# Reshaping a nanobody against an iron-only hydrogenase system regulator

A methionine follows a glycine on one helix of the target, offering a flexible, hydrophobic side chain beside a spot with no side chain at all. The target is a bacterial iron-only hydrogenase system regulator, possibly just one domain of it, and the binder is a nanobody. Every structure and binding change described here was computed, not measured.

Target sequence: MDLRIAIVGIIVEDIKVSDKVNEVLHEYSQYIEGRMGLPKVDENVNVISIVMKAPQDEISAMTGKIGMIENVNCKAVYSRA

Starting nanobody: QVQLVESGGGSVQAGGSLRLSCAASGSTISPFTVGWYRQAPGKQRELVAAITLLGKAWYADFVKGRFTISRDNAKNTVYLQMNSLKPEDTAVYYCKALNLESPEPGEPNYYWGQGTQVTVSS

In silico complex, binder last:
């Protein structure tokens, strides 16, 4: 299984769901190389940036689980290598 | 532009089975993570099951092994096989496709279907 590198951007627009987002990130912590969070980028907007190194189906599962949370937008940008 | 059309809903007796389909048109479904949601009268919409572009699936706790989500990219369709149906499963079922990569300019972040009714009588 080939490992991929991805940057995952997460925009949380409802502070009440932050715990759900963090639960998913904790589930995938073995694949997270780095994490940066900026709270209150705007009123009720938190931003999280994640660097992952994982099989693509694990990156897709994490981003999908997060993207399915209401008021959360999640996108991945994959390395070409 | 992607359009999602659900089908396969209907009325069944408790213990019965239904297979829902979410067919995509306008573009391929293959790069999307797709989820099934349901909404019963007077309740909030809730996630039922989801499947990644590579086939990894997850389910809400209330499913308890009764439903299976699958995808067939050649047919541009995602399925929800529902077994051992209960009256509590009565709801409108919607599919949602997530665009998890950077979208083309003007492309939405996700698409919803119109829904299909599932009614389970005791």
């Amino acid at each position: 299984m080939d490992l991929r590198i991805a940057i995952v951007g997460i925009i949380v627009e409802d502070i009440k769901v932050s715990d759900k987002v963090n639960e998913v990130l904790h589930e995938y912590s073995q694949y997270i190389e780095g994490r940066m969070g900026l709270p209150k980028v705007d009123e009720n907007v938190n931003v999280i940036s994640i660097v992952m190194k994982a099989p693509q189906d694990e990156i897709s599962a994490m981003t999908g689980k997060i993207g399915m949370i209401e008021n959360v937008n999640c996108k991945a940008v994959y390395s070409r290598a | 532009q992607v359009q999602l059309v659900e089908s396969g809903g209907g009325s069944v007796q408790a213990g019965g089975s239904l297979r829902l389909s979410c067919a995509a048109s306008g573009s391929t479904i293959s790069p999307f993570t797709v989820g099934w949601y349901r909404q019963a009268p007077g309740k909030q919409r809730e996630l039922v099951a989801a499947i990644t572009l590579l086939g990894k699936a997850w389910y809400a706790d209330f499913v308890k092994g009764r439903f299976t989500i699958s995808r067939d990219n050649a047919k541009n369709t995602v399925y929800l096989q529902m077994n051992s149906l209960k009256p509590e499963d009565t709801a409108v079922y919607y599919c949602k496709a997530l665009n998890l990569e950077s979208p083309e300019p003007g492309e939405p972040n996700y698409y919803w279907g119109q829904g299909t009714q599932v009614t389970v009588s005791s």

Residues are numbered sequentially along each chain, not by an antibody scheme. Each design added swaps to the current lead, initially the starting nanobody, which had no reliably predicted pose.

## Design 1: L53V and N99I

Valine shortened L53 in the binder's CDR2, and isoleucine replaced polar N99 in CDR3. Neither original residue had established contacts. The takeaway was that predicted binding deteriorated. No dependable pose emerged to explain why.

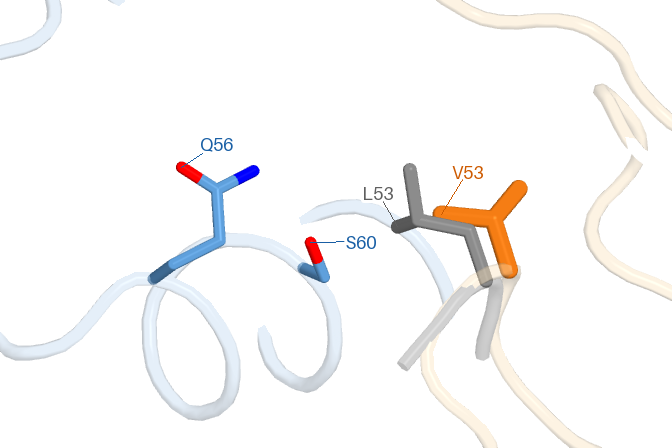
Binder swap L53V near target Q56 and S60, with the old side chain gray, the new one orange and target residues blue. These views use one predicted model apiece and draw its polar contacts as dashes; a bond that most other predictions lack is treated as absent in the text.

## Design 2: L53I and L98F

Two binder leucines with unknown contacts changed, to isoleucine in CDR2 and aromatic phenylalanine in CDR3. With these swaps, the model suggested, binding would probably be compromised. The pose remained uncertain.

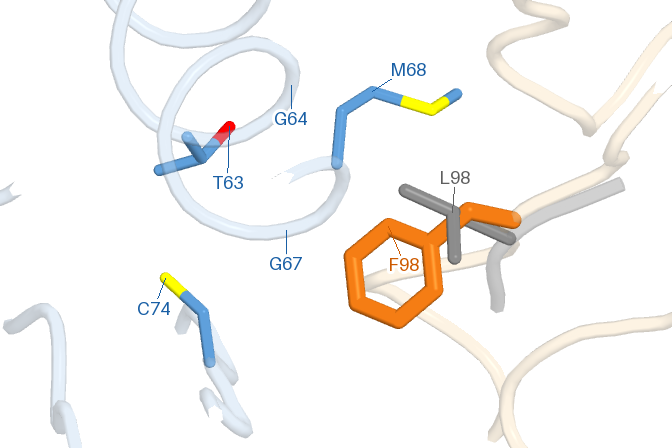
L98F near target T63, G64, G67, M68 and C74.

## Design 3: G35T and E101Y

Threonine added a side chain at G35 in CDR1, and tyrosine replaced acidic E101 in CDR3. Neither position had a known partner. The prediction flagged a possible affinity loss, again without a trustworthy interface.

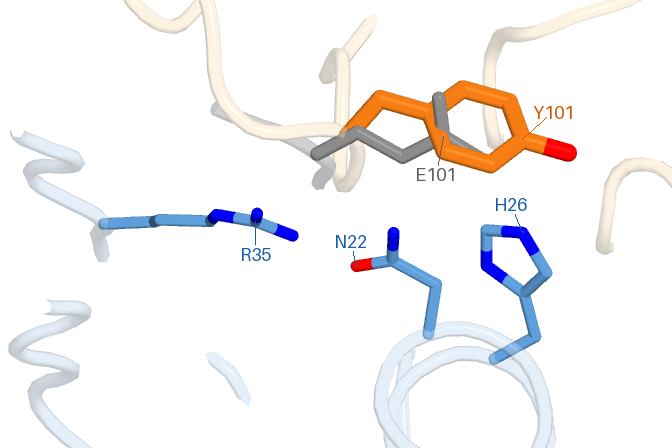
E101Y near target N22, H26 and R35, with the old binder laid onto the new pose.

## Design 4: K56A and L100V

These swaps trimmed a CDR2 lysine and a CDR3 leucine, both without defined contacts. In the model, the resulting binder plausibly bound worse. Its placement stayed unresolved.

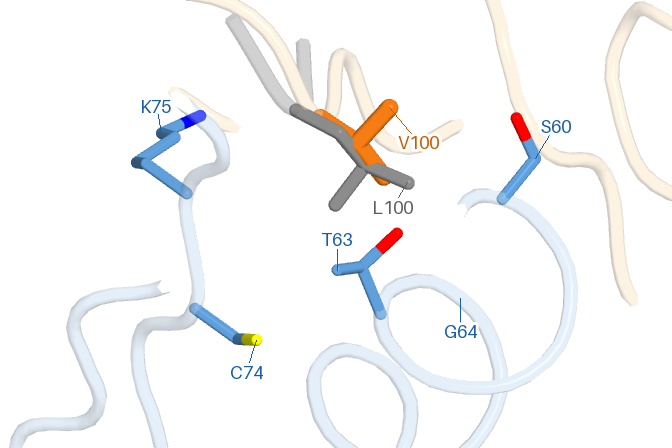
L100V near target S60, T63, G64, C74 and K75.

## Design 5: T52P and L53F

Rigid proline and bulky phenylalanine replaced CDR2 neighbours whose contacts were unknown. This binder was expected to bind less avidly than the current lead. Without a settled pose, the effects of stiffness and bulk could not be read.

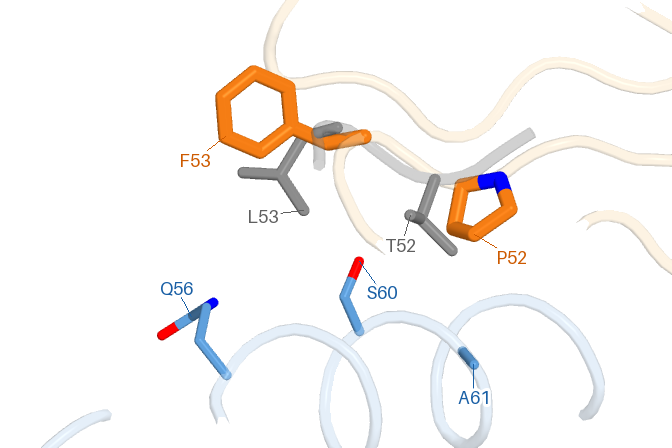
T52P and L53F near target Q56, S60 and A61.

## Design 6: L54R and W58F

In CDR2, arginine put a charge at L54 and phenylalanine shrank the ring at W58. Neither had assigned contacts. The computed takeaway was poorer binding, with no credible docking position.

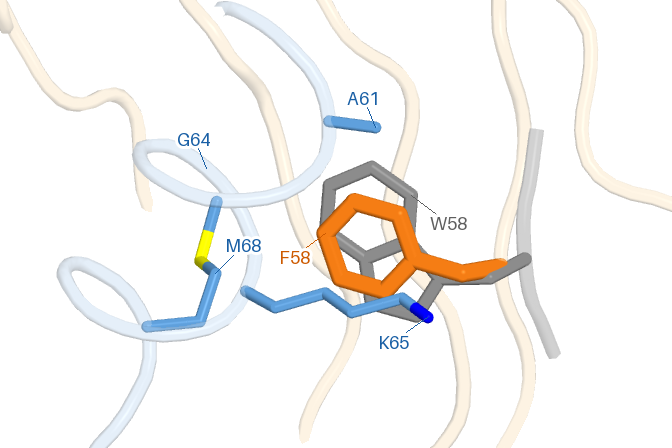
W58F near target A61, G64, K65 and M68.

## Design 7: L98D and S102N

Two CDR3 residues without known partners changed, leucine to acidic aspartate and serine to asparagine. Binding would probably suffer, according to the model. No reliable contacts appeared to suggest a cause.

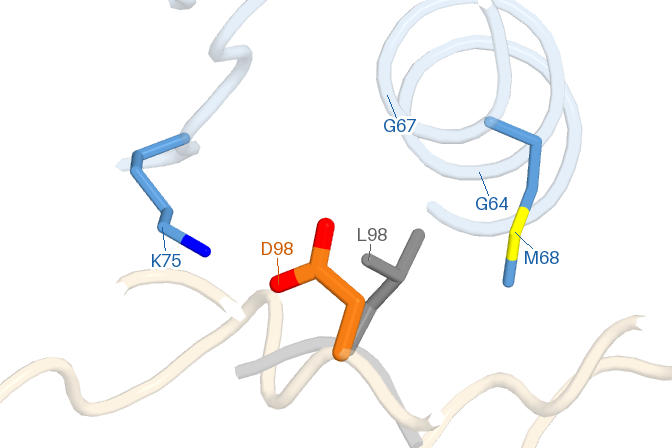
L98D near target G64, G67, M68 and K75.

## Design 8: N99E and E101P

This pair moved an acid two places along CDR3 and left proline behind. The original contacts were undefined. The calculation signalled a possible drop in affinity, and the pose stayed in doubt.

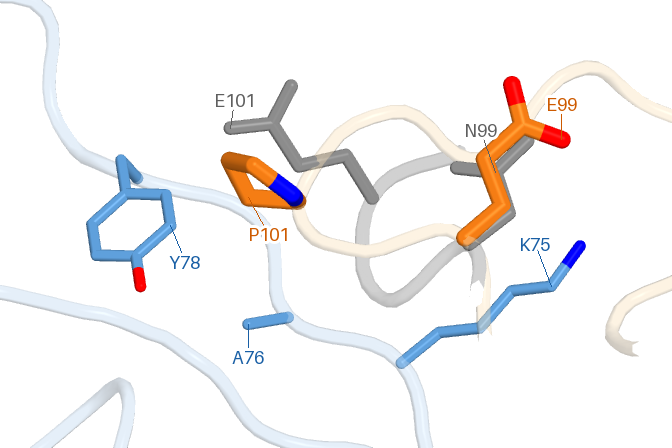
N99E and E101P near target K75, A76 and Y78.

## Design 9: T52N and N109I

Asparagine entered CDR2 and isoleucine entered CDR3, replacing polar residues with no known partners. As modelled, the binder plausibly held the target less well. It found no convincing orientation.

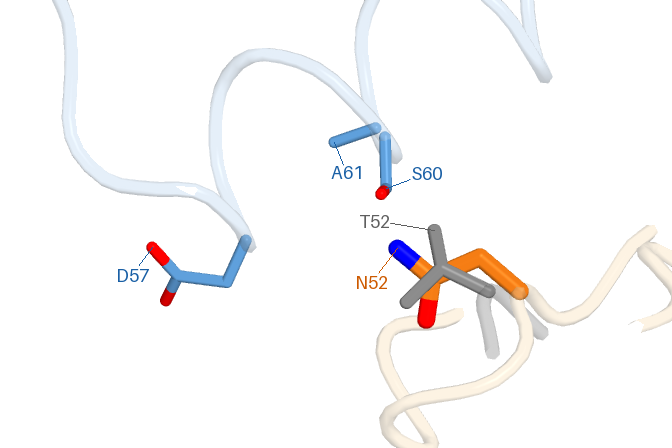
T52N near target D57, S60 and A61.

## Design 10: A50W and K56N

In CDR2, a small alanine became tryptophan and a lysine lost its charge. Neither had identifiable contacts. The binder was predicted to bind less avidly than the current lead, and its pose was too uncertain to interpret.

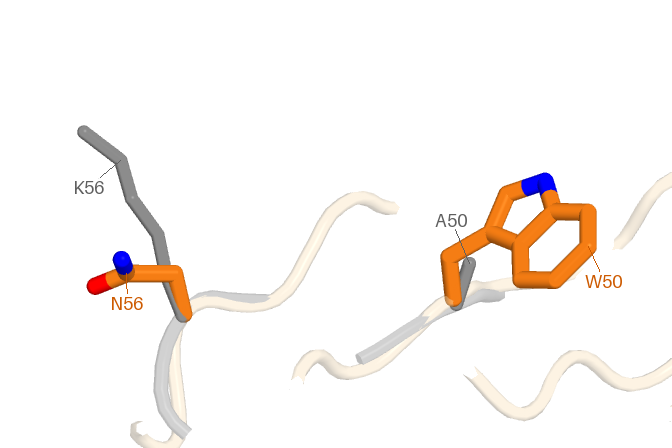
A50W and K56N, with the old binder laid onto the new pose and no target residue close enough to draw.

## Design 11: T52A and L98F

Alanine shortened T52 in CDR2, and phenylalanine enlarged L98 in CDR3. Both started without established contacts. Here the takeaway was that predicted binding improved, and this design became the current lead.

A defined pose appeared, with binder A52 grazing target S60 and A61 while F98 rested against target G67 and C74. Glycine leaves room for a flat ring to approach a helix, and alanine may have eased a close fit nearby. L98F had not sufficed alongside L53I, however, so the credit belonged to the pair.

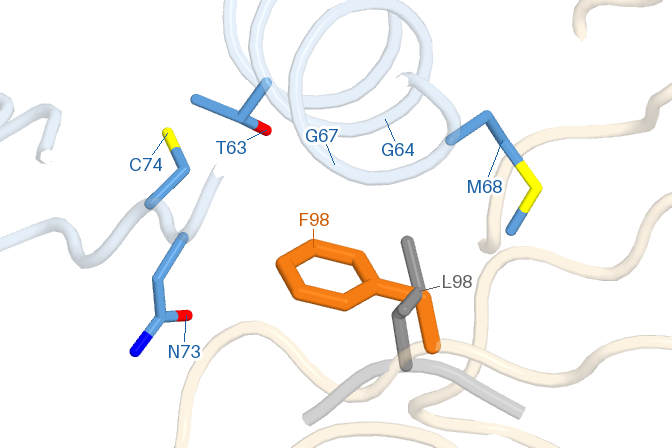
L98F near target T63, G64, G67, M68, N73 and C74.

## Design 12: L54M and W58I

Both swaps lay in CDR2, where L54 packed against target Q56 and D57, and W58 covered target G64 and K65. With methionine and isoleucine in their places, predicted binding would probably be severely compromised.

The pose dissolved. Two contacting side chains had changed together, so either could have been responsible.

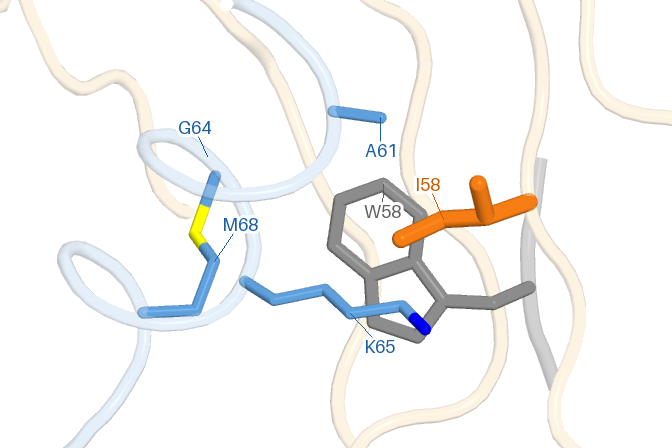
W58I near target A61, G64, K65 and M68.

## Design 13: W58I and P105F

Isoleucine again replaced the tryptophan lying on target G64 and K65. Phenylalanine replaced P105, a CDR3 residue with no consistent contact. The model flagged a possible large loss of affinity.

No reliable pose survived. Removing the ring may have cost packing, or removing proline may have loosened CDR3.

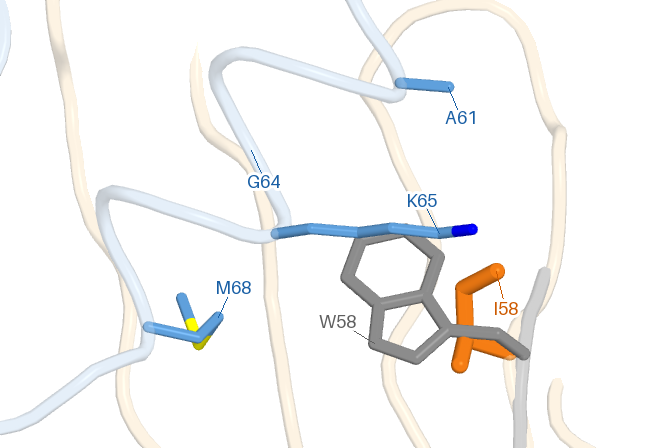
W58I near target A61, G64, K65 and M68, with the variant laid onto the earlier pose.

## Design 14: W58I and N99L

The same swap of the tryptophan on target G64 and K65 was paired with leucine at N99, which had no lasting contact. In the prediction, this binder plausibly bound far better, and it became the current lead.

The pose shifted. Binder I58 packed among target K20, V24, K65 and I69, while L99 still had no steady partner. Binder T33 gained packing on target K65, and binder L47 and A50 closed onto target M68. Salt bridges from binder R45 to target E70 and binder K56 to target E58 disappeared, as did L54's contact with target Q56.

Compact isoleucine seemed to suit this patch of hydrophobic residues and lysine stems, with new packing perhaps outweighing the lost bridges. Yet W58I had appeared in two losing designs, so its value apparently depended on its companion swap. L99 may have acted through loop shape.

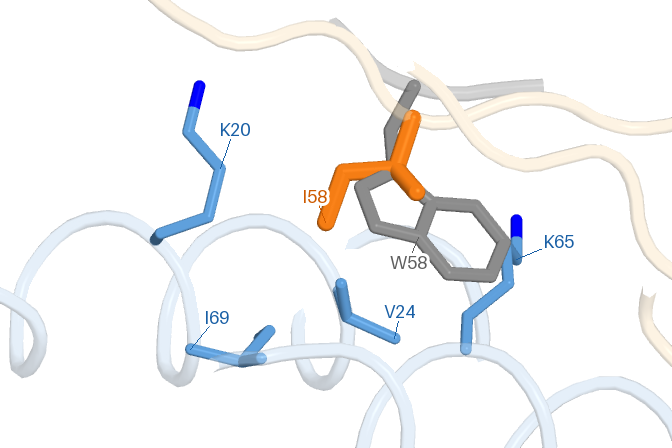
W58I near target K20, V24, K65 and I69, with the old binder laid onto the new pose.

## Design 15: L54M and A57P

In CDR2, L54 now packed on target D57 and E58, and A57 brushed target K65. With methionine and proline substituted, the binder was expected to bind far less avidly than the current lead.

M54 kept that packing and added a backbone hydrogen bond to target Y28, while P57 made no steady contact. Binder K56 gained backbone hydrogen bonds to target E27 and K65, and binder L100 reached target A76. Binder L53 lost target S60 and A61, and I58 lost target K20. These mixed changes did not clearly explain so large a decline.

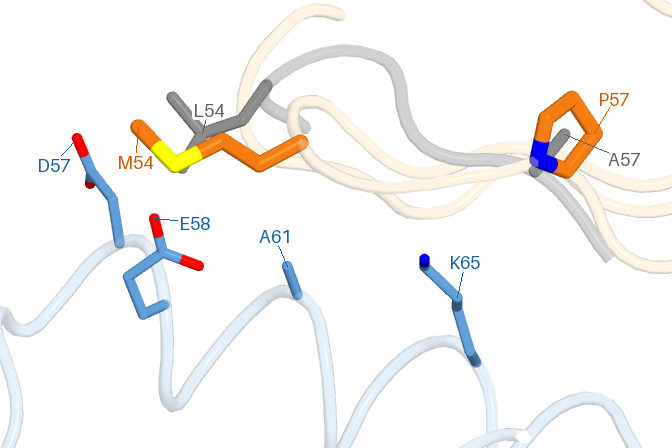
L54M and A57P near target D57, E58, A61 and K65.

## Design 16: L54M and E107G

Methionine again replaced the leucine against target D57 and E58, and glycine replaced CDR3's E107, which had no regular partner. The takeaway was that computed binding deteriorated sharply.

The pose became unreliable. L54M had now accompanied three large predicted losses, suggesting that branched leucine fitted better than flexible methionine, although the swap was never tested alone.

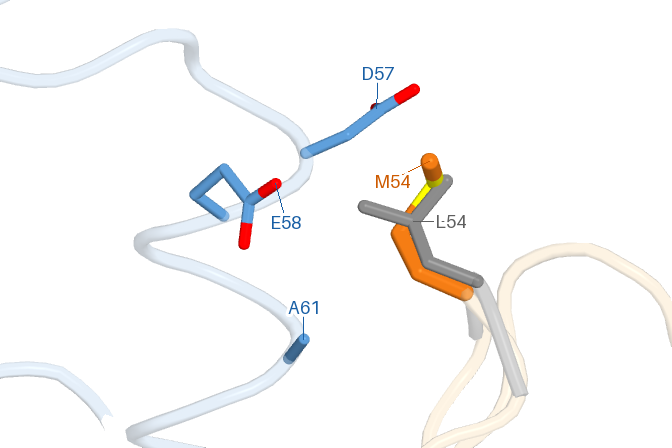
L54M near target D57, E58 and A61, with the variant laid onto the earlier pose.

## Design 17: A57P and Y110E

Proline replaced the CDR2 alanine that skimmed target K65, and glutamate replaced CDR3's Y110, which lacked steady contacts. With both made, the model indicated, binding would probably be improved. This design became the current lead.

Neither new residue touched the target consistently. Binder K56 again gained backbone hydrogen bonds to target E27 and K65, while binder L53 lost target D57, S60 and A61. Those bonds appeared in both A57P designs, so proline may have set the neighbouring backbone in place. The earlier loss then pointed more toward L54M, though Y110E's contribution remained unknown.

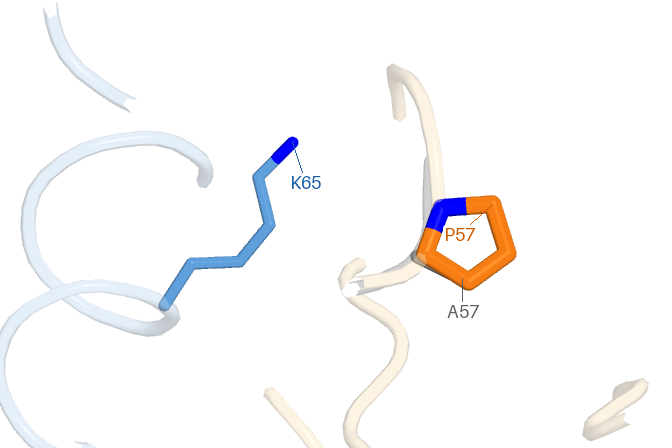
A57P near target K65.

## The resulting nanobody

Design 17 was the overall best, carrying T52A, A57P, W58I, L98F, N99L and Y110E. It had a confidently modelled interface and was predicted to bind far better than the start.

Final nanobody: QVQLVESGGGSVQAGGSLRLSCAASGSTISPFTVGWYRQAPGKQRELVAAIALLGKPIYADFVKGRFTISRDNAKNTVYLQMNSLKPEDTAVYYCKAFLLESPEPGEPNEYWGQGTQVTVSS

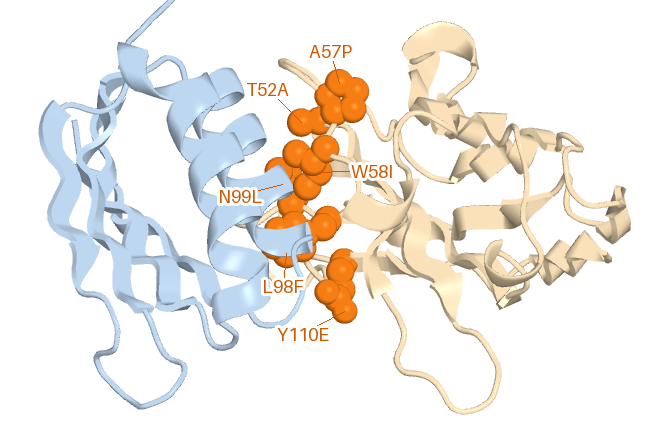
The final complex, with the target pale blue, the binder pale orange and side chains that differ from the start as orange spheres.

## What this target wants from a binder

The predictions favored enclosing target M68 with nonpolar surface, supplied by binder T33, Y37, L47, A50, F98 and the stem of K96. Along the same helix, they favored an aromatic ring at binder position 98, over target G64 and G67, and a small residue at 52, against target A61 and K65. Isoleucine at 58 suited target K65 and I69 when accompanied by L99. Binder L100 extended the packing to target T63, C74 and K75, and binder E101 to target Y78.

Polar contacts bordered this core. Binder D61 formed a salt bridge with target K20, and binder Y37 hydrogen-bonded to the backbone of target M68. Backbone hydrogen bonds joined binder L47 to target E70, binder Y59 to target K20, and binder K56 to target E27 and K65, the last two perhaps helped by P57.

The predictions favored keeping leucine at binder position 54, against target D57 and E58, and avoiding methionine there. More tentatively, they disfavored larger residues at 52 and an acid at 98. Because every swap came with a partner, these preferences are best carried forward as combinations.